A tyrosine on an exposed loop is the most distinctive residue of this site, offering a broad aromatic face beside a short helical stretch of acidic, small and aliphatic side chains. The target is a DUF952 domain-containing protein from Vampirovibrio, possibly just one domain of it, and the binder is a 68-residue helical minibinder. All structures and effects on binding here come from computation, and none has been checked by experiment.

Target sequence: MSHSETIYILCAPETFRQANLQGQFTTDSLATEGFIHASPGHQLNRVANAYFPEQSELLLLSVAVEALQAELRWEPSTHGELYPHLYGPLNLEAIVQTDLFRRQAHGGFEIRIP

Starting binder: VKEHVEFLEELVAANKALFEAAAKYGKNSPQYRKARKRVMRLRRRFKELKKNPIFRKVLAVVLRRHYQ

Here is the predicted structure of the unmutated complex.
Amino acid sequence: MSHSETIYILCAPETFRQANLQGQFTTDSLATEGFIHASPGHQLNRVANAYFPEQSELLLLSVAVEALQAELRWEPSTHGELYPHLYGPLNLEAIVQTDLFRRQAHGGFEIRIP
Amino acid sequence: VKEHVEFLEELVAANKALFEAAAKYGKNSPQYRKARKRVMRLRRRFKELKKNPIFRKVLAVVLRRHYQ
């Protein structure tokens, strides 16, 4: 009956490699803001192109909400739209799929959820 | 290394204090504004420290310790 909800995290491929070595996924924002930023699927292209200007590749992590160990809160952004914030490290078993995207010739990313 | 750990412990504690101030006094309160000012100062310092690779390693250790 209930389907699993999916949220998304964009990161440099190196960030994911380090998470696998360390046994959990963490970000600078976990220290500076107290949570990891995630995104609903419809915001991914805006987020990729606004916040990753120096990346030639981005890894899309598909995260199963039901498998999360840390608390998930949906909180308003500066524009009022709700975004998922994860208040703790992302446990690796919650990552159910990864997809690699390369920056297009026109200079932007075209992110597609599965 | 010890100074980096102490800084990161202070930053984590400052974030917790900010969330507690919001819950107890509200985000329009002087207590929240004071806590936010402290967090913002520490975030500026963090931005400088993260340029150091040793600091980044200490960061991973501190985050793991706090969320065990």

Each design is made from the best one so far, which I call the baseline, and compared with it. Mutations are always in the binder. The starting binder serves as the first baseline, and it has no reliable docked position.

The first design is Asn15Ala, in helix 1, where the asparagine has no assignable target contacts. With this mutation, the binder is expected to bind less tightly. The alanine version also lacks a dependable pose, so there is no structural explanation to offer.

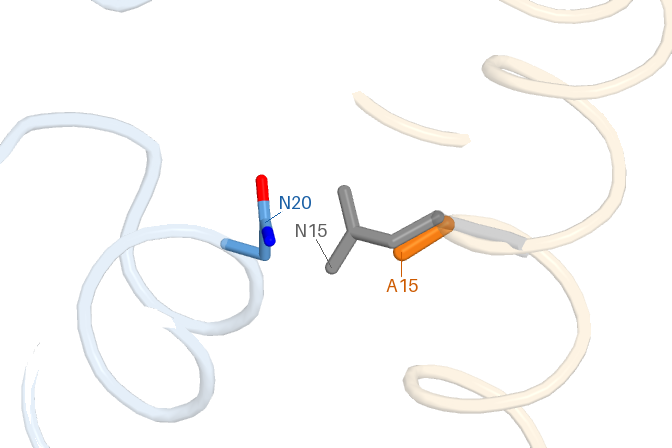
Asn15Ala near target Asn20, with the old binder laid onto the new pose; in close-ups the old side chain is gray, the new one orange and the target's residues blue. Each close-up shows one of several predicted models, with close polar atoms joined by dashes; only those that persist from model to model count as bonds in the text.

Design 2 pairs Asn15Arg with Tyr67Asn in helix 3, and neither original residue has a known partner. Predicted affinity decreases relative to the baseline. Adding a charge and removing a ring leaves the docking unresolved, and the two effects cannot be separated.

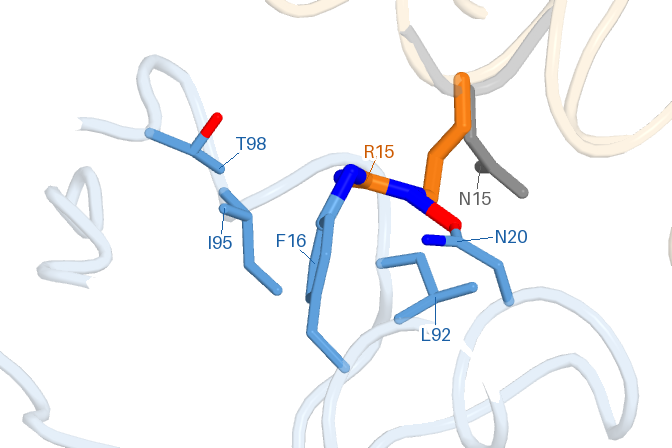
Asn15Arg with target Phe16, Asn20, Leu92, Ile95 and Thr98, the old binder laid onto the new pose.

Design 3 combines Asn15Asp with Leu59Met in helix 3, again at positions without defined contacts. Affinity for the target will probably decrease with this pair. The acid and the more flexible hydrophobic chain produce no trustworthy interface to interpret.

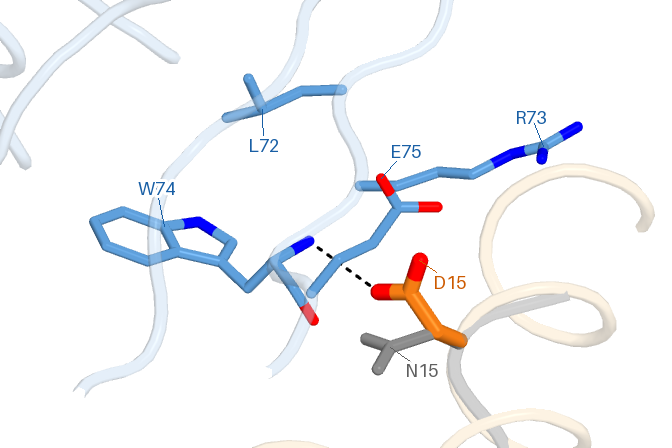
Asn15Asp with target Leu72, Arg73, Trp74 and Glu75, the old binder laid onto the new pose.

Design 4 tests Tyr67Met alone, replacing a ring that cannot yet be placed against the target. Relative to the baseline, modeled binding deteriorates. Methionine finds no convincing position either. The comparison favors tyrosine without showing why.

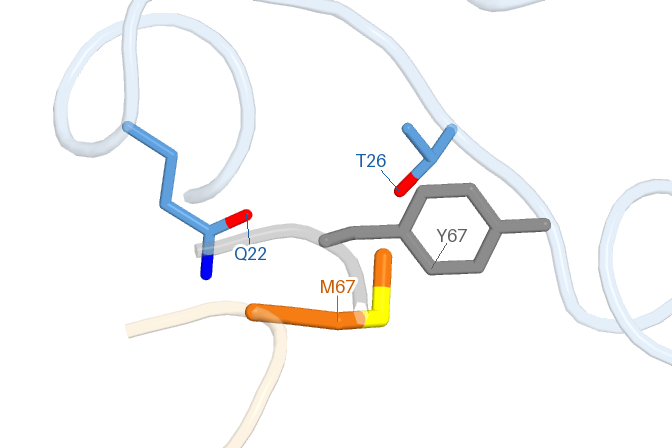
Tyr67Met with target Gln22 and Thr26, the old binder laid onto the new pose.

Design 5 brings Leu59Lys and Arg64Ile, both in helix 3 and both without established partners. After these mutations, the binder is predicted to hold the target more loosely than the baseline does. Moving a positive charge along the helix leaves the pose uncertain, and either change could be responsible.

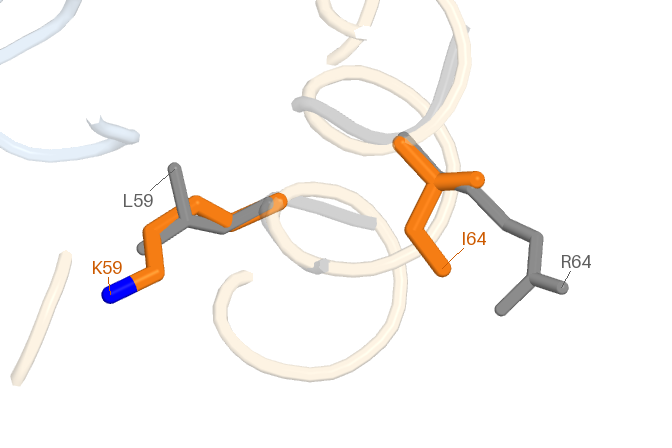
Arg64Ile and Leu59Lys, with no target residue close enough to draw.

Design 6 makes Arg43Gln in helix 2 and Leu63Ser in helix 3, where the old contacts are likewise unknown. With both, the binder is expected to bind less tightly. It gives up a charge and a hydrophobic side chain and still has no settled pose, so the starting sequence remains the baseline.

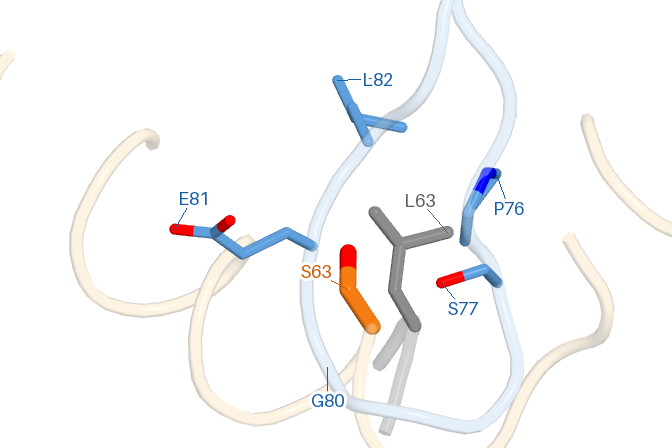
Leu63Ser with target Pro76, Ser77, Gly80, Glu81 and Leu82, the old binder laid onto the new pose.

Design 7 puts Phe19Arg, in helix 1, together with Arg64Ile. Neither old residue has contacts that can be trusted. Predicted affinity increases greatly, and both mutations enter the baseline. A credible pose now appears, with binder Arg19 lying against target Tyr87 and binder Ile64 against target Gln22. Arginine suits an aromatic neighbor because its flat, charged tip can rest on a ring. It is tempting to credit Arg19, since Arg64Ile also appeared in design 5, but its companion there may have masked a benefit. The gain belongs to the pair.

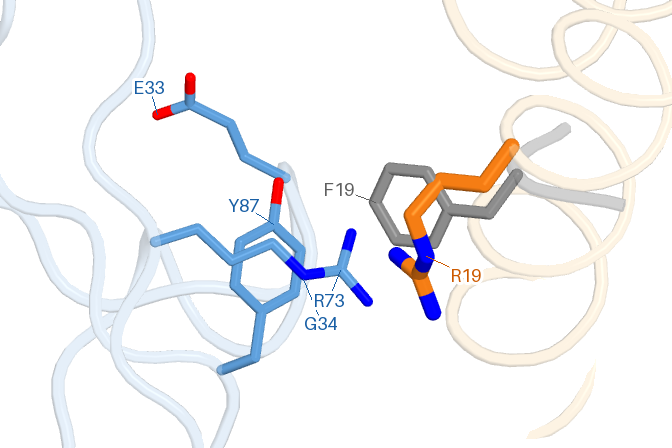
Phe19Arg with target Glu33, Gly34, Arg73 and Tyr87.

Design 8 tries Asn15Ala on this new background. Here the asparagine hydrogen-bonds to the backbone of target Ala31 and Thr32 and touches Glu33. With alanine, affinity will probably increase, and the mutation is carried forward. Ala15 keeps the Glu33 contact, while binder Val12 now meets target Ala31 and binder Arg19 gains a hydrogen bond to the Glu33 backbone. My inference is that the smaller, helix-friendly residue lets helix 1 sit better, outweighing the lost hydrogen bonds. The same mutation fared worse in design 1, which suggests that it helps only once there is a pose to refine.

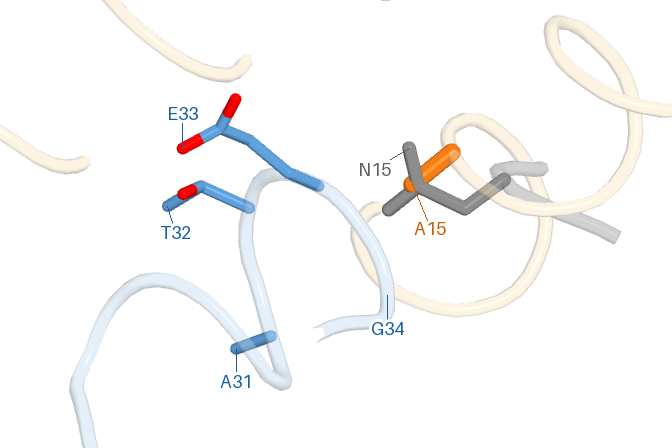
Asn15Ala with target Ala31, Thr32, Glu33 and Gly34.

Design 9 introduces Val61Lys and Arg65His at helix 3 positions that make no consistent contact with the target. Modeled binding deteriorates sharply against the baseline, and the pose is no longer reliable. Direct contacts do not explain this. One or both residues may support the binder's own fold.

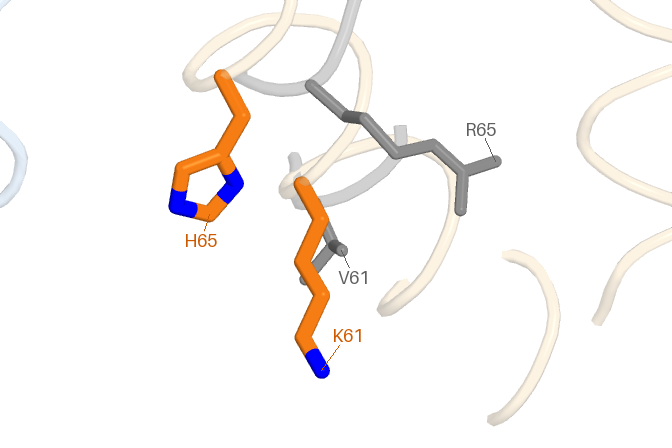
Arg65His and Val61Lys, with no target residue near enough to show.

Design 10 combines Arg19Gln and Arg56Ala. Binder Arg19 bonds to the target's Glu33 backbone and leans on Tyr87, while Arg56, in helix 3, forms a salt bridge with target Asp28. After these mutations, the binder is predicted to hold on far more loosely, and its docking becomes uncertain. Removing positive charges that face an acidic stretch is a plausible cause, though the share of each is unknown.

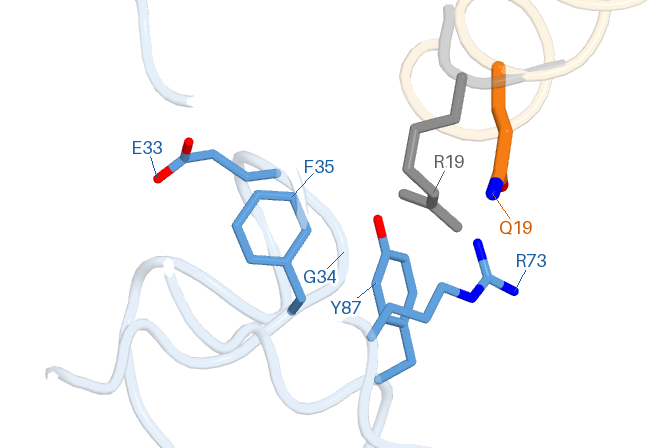
Arg19Gln, laid onto the earlier design's pose, with target Glu33, Gly34, Phe35, Arg73 and Tyr87.

Design 11 is Arg43Asn. The arginine reaches from helix 2 to touch target Thr32 and hydrogen-bond to its backbone. With asparagine, the binder is expected to bind less tightly. Asn43 still touches Thr32, but the hydrogen bond is gone, probably because the shorter side chain cannot reach. The shorter, neutral glutamine in design 6 is consistent with a preference for arginine, though that design was paired and had no clear pose.

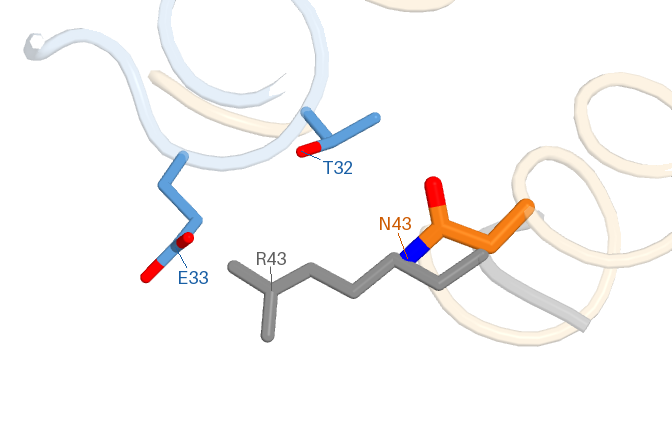
Arg43Asn with target Thr32 and Glu33.

Design 12 makes Leu11Tyr and Leu63Ile. Binder Leu11, in helix 1, rests on target Ala31 and Thr32, and binder Leu63 on target Leu30 and Ala31. Predicted affinity decreases greatly, and no dependable pose remains. Both leucines fit around the same small alanine, so a bulky ring or a branch close to the backbone could spoil the fit. Neither mutation can be blamed alone.

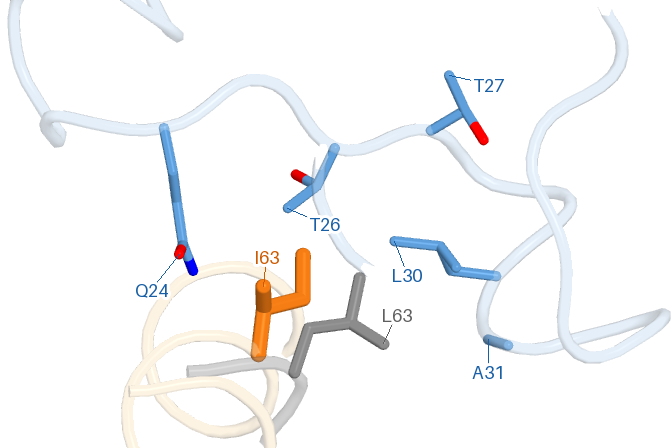
Leu63Ile, laid onto the earlier design's pose, with target Gln24, Thr26, Thr27, Leu30 and Ala31.

Design 13 changes only that first leucine, the one covering target Ala31 and Thr32, with Leu11Ser. Affinity will probably fall a long way. Serine only grazes those residues, so the likely cost is lost hydrophobic burial. Taken with the tyrosine design, this suggests that position 11 wants a nonpolar side chain of about leucine's size.

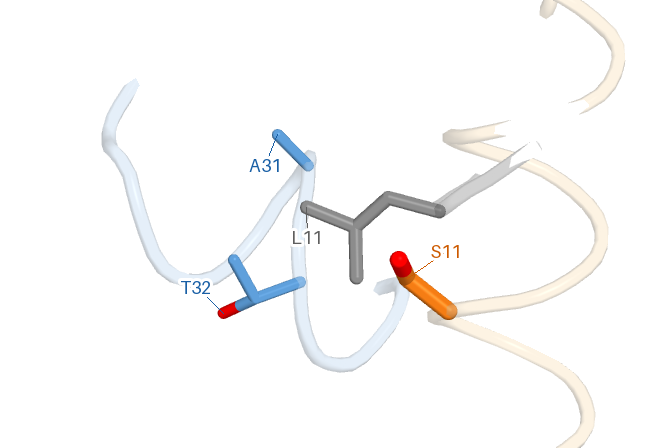
Leu11Ser with target Ala31 and Thr32.

Design 14 is Tyr67Arg. In the baseline, this tyrosine lies across target Leu30, Gly88 and Pro89. Modeled binding deteriorates severely, and the binder loses its defined position. Glycine and proline offer a surface well suited to a flat ring, which a flexible charged chain probably covers poorly. Methionine and asparagine also lack that ring, although their designs had no firm pose and are weaker evidence.

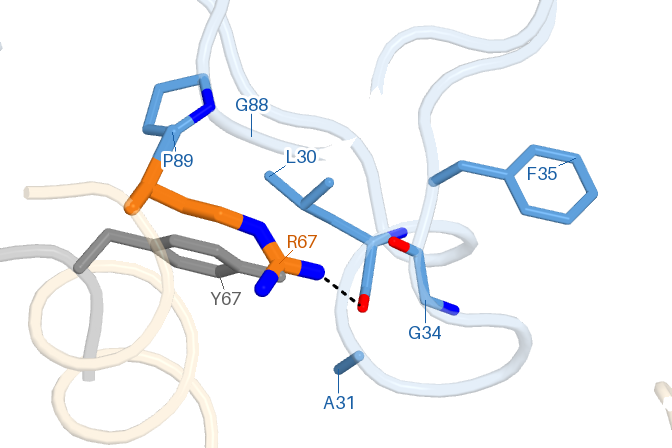
Tyr67Arg with target Leu30, Ala31, Gly34, Phe35, Gly88 and Pro89.

Design 15 pairs Arg45Lys in helix 2 with Val62Phe in helix 3. Neither old residue touches the target consistently. After these mutations, the binder is predicted to hold on more tightly, and both join the baseline. The new side chains also stay off the target, but at target Asp28, binder Lys50 moves into contact while the Arg56 salt bridge disappears. A small rearrangement of the helices might be behind this, though the contacts neither explain the gain nor assign it to one mutation.

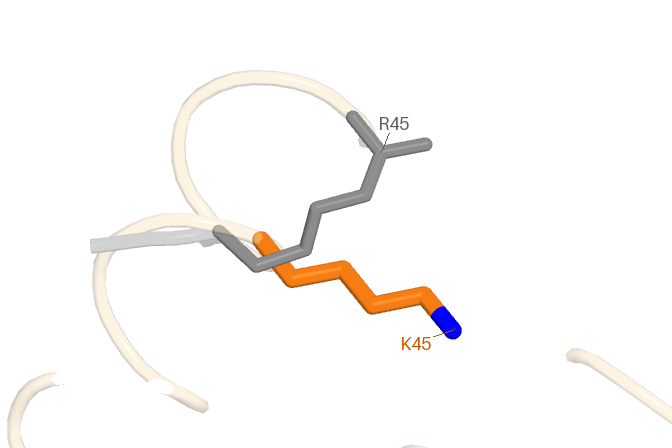
Arg45Lys, with no target residue close enough to draw.

Design 16 makes Val12Thr and Arg19Glu. Binder Val12 touches target Ala31, and binder Arg19 bonds to the target's Glu33 backbone while lying against Phe35 and Tyr87. Predicted affinity decreases greatly relative to the baseline. Thr12 keeps the Ala31 contact, and Glu19 stays on Tyr87 and forms a salt bridge with target Arg73. Binder Ile64 also meets target Gln22 again. However, the backbone hydrogen bond and the Phe35 contact are lost. Glutamate cannot donate that bond and puts a negative charge near Glu33, which probably outweighs the new salt bridge. The more polar threonine may contribute too.

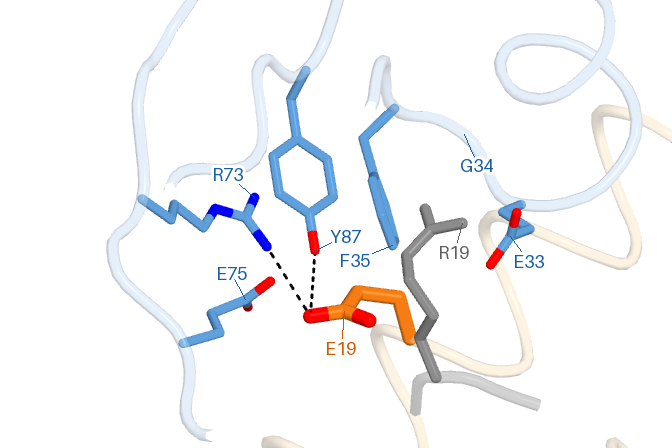
Arg19Glu with target Glu33, Gly34, Phe35, Arg73, Glu75 and Tyr87.

The best binder overall is design 15, which carries Asn15Ala, Phe19Arg, Arg45Lys, Val62Phe and Arg64Ile. It has a confidently modeled interface and is predicted to bind far better than the start.

Final binder: VKEHVEFLEELVAAAKALREAAAKYGKNSPQYRKARKRVMRLRRKFKELKKNPIFRKVLAVFLIRHYQ

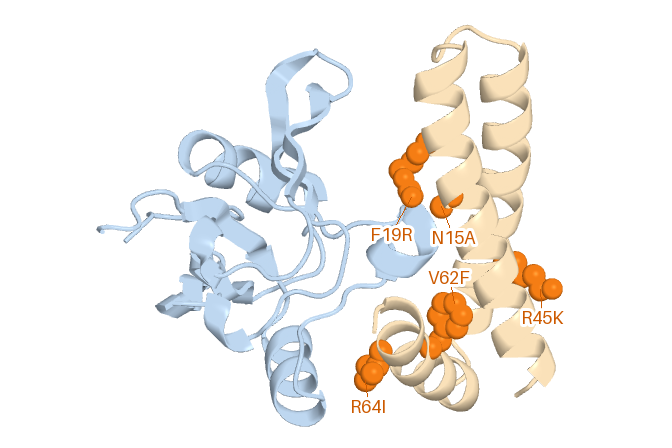
The whole final complex, with the target pale blue, the binder pale orange and the side chains that differ from the start as orange spheres.

For this target, the predictions favor a close nonpolar fit around its Leu30, Ala31 and Thr32. On the binder, that means leucine at 11, valine at 12 and leucine at 63, which also reaches target Thr26, with a small alanine at 15 beside target Glu33. They favor an aromatic ring at 67, where tyrosine covers target Leu30, Gly88 and Pro89 and hydrogen-bonds to the Leu30 backbone.

Around that patch, they favor long, positively charged side chains. Binder Arg19 bonds to the target's Glu33 backbone while resting on Phe35 and Tyr87, and binder Arg43 bonds to the Thr32 backbone. Binder Lys50 forms a salt bridge with target Asp28, and binder Phe46 sits against Asp28 and Thr32, though neither was mutated. The evidence is most direct for positions 11, 15, 43 and 67, each of which was changed alone.

The predictions argue against a small polar residue at 11, a short side chain at 43 and arginine at 67. Less certainly, since these came in pairs, they argue against extra bulk at 11, replacing Leu63, and a neutral or acidic residue at 19. Even positions away from the target, such as 61 and 65, should not be assumed free to change.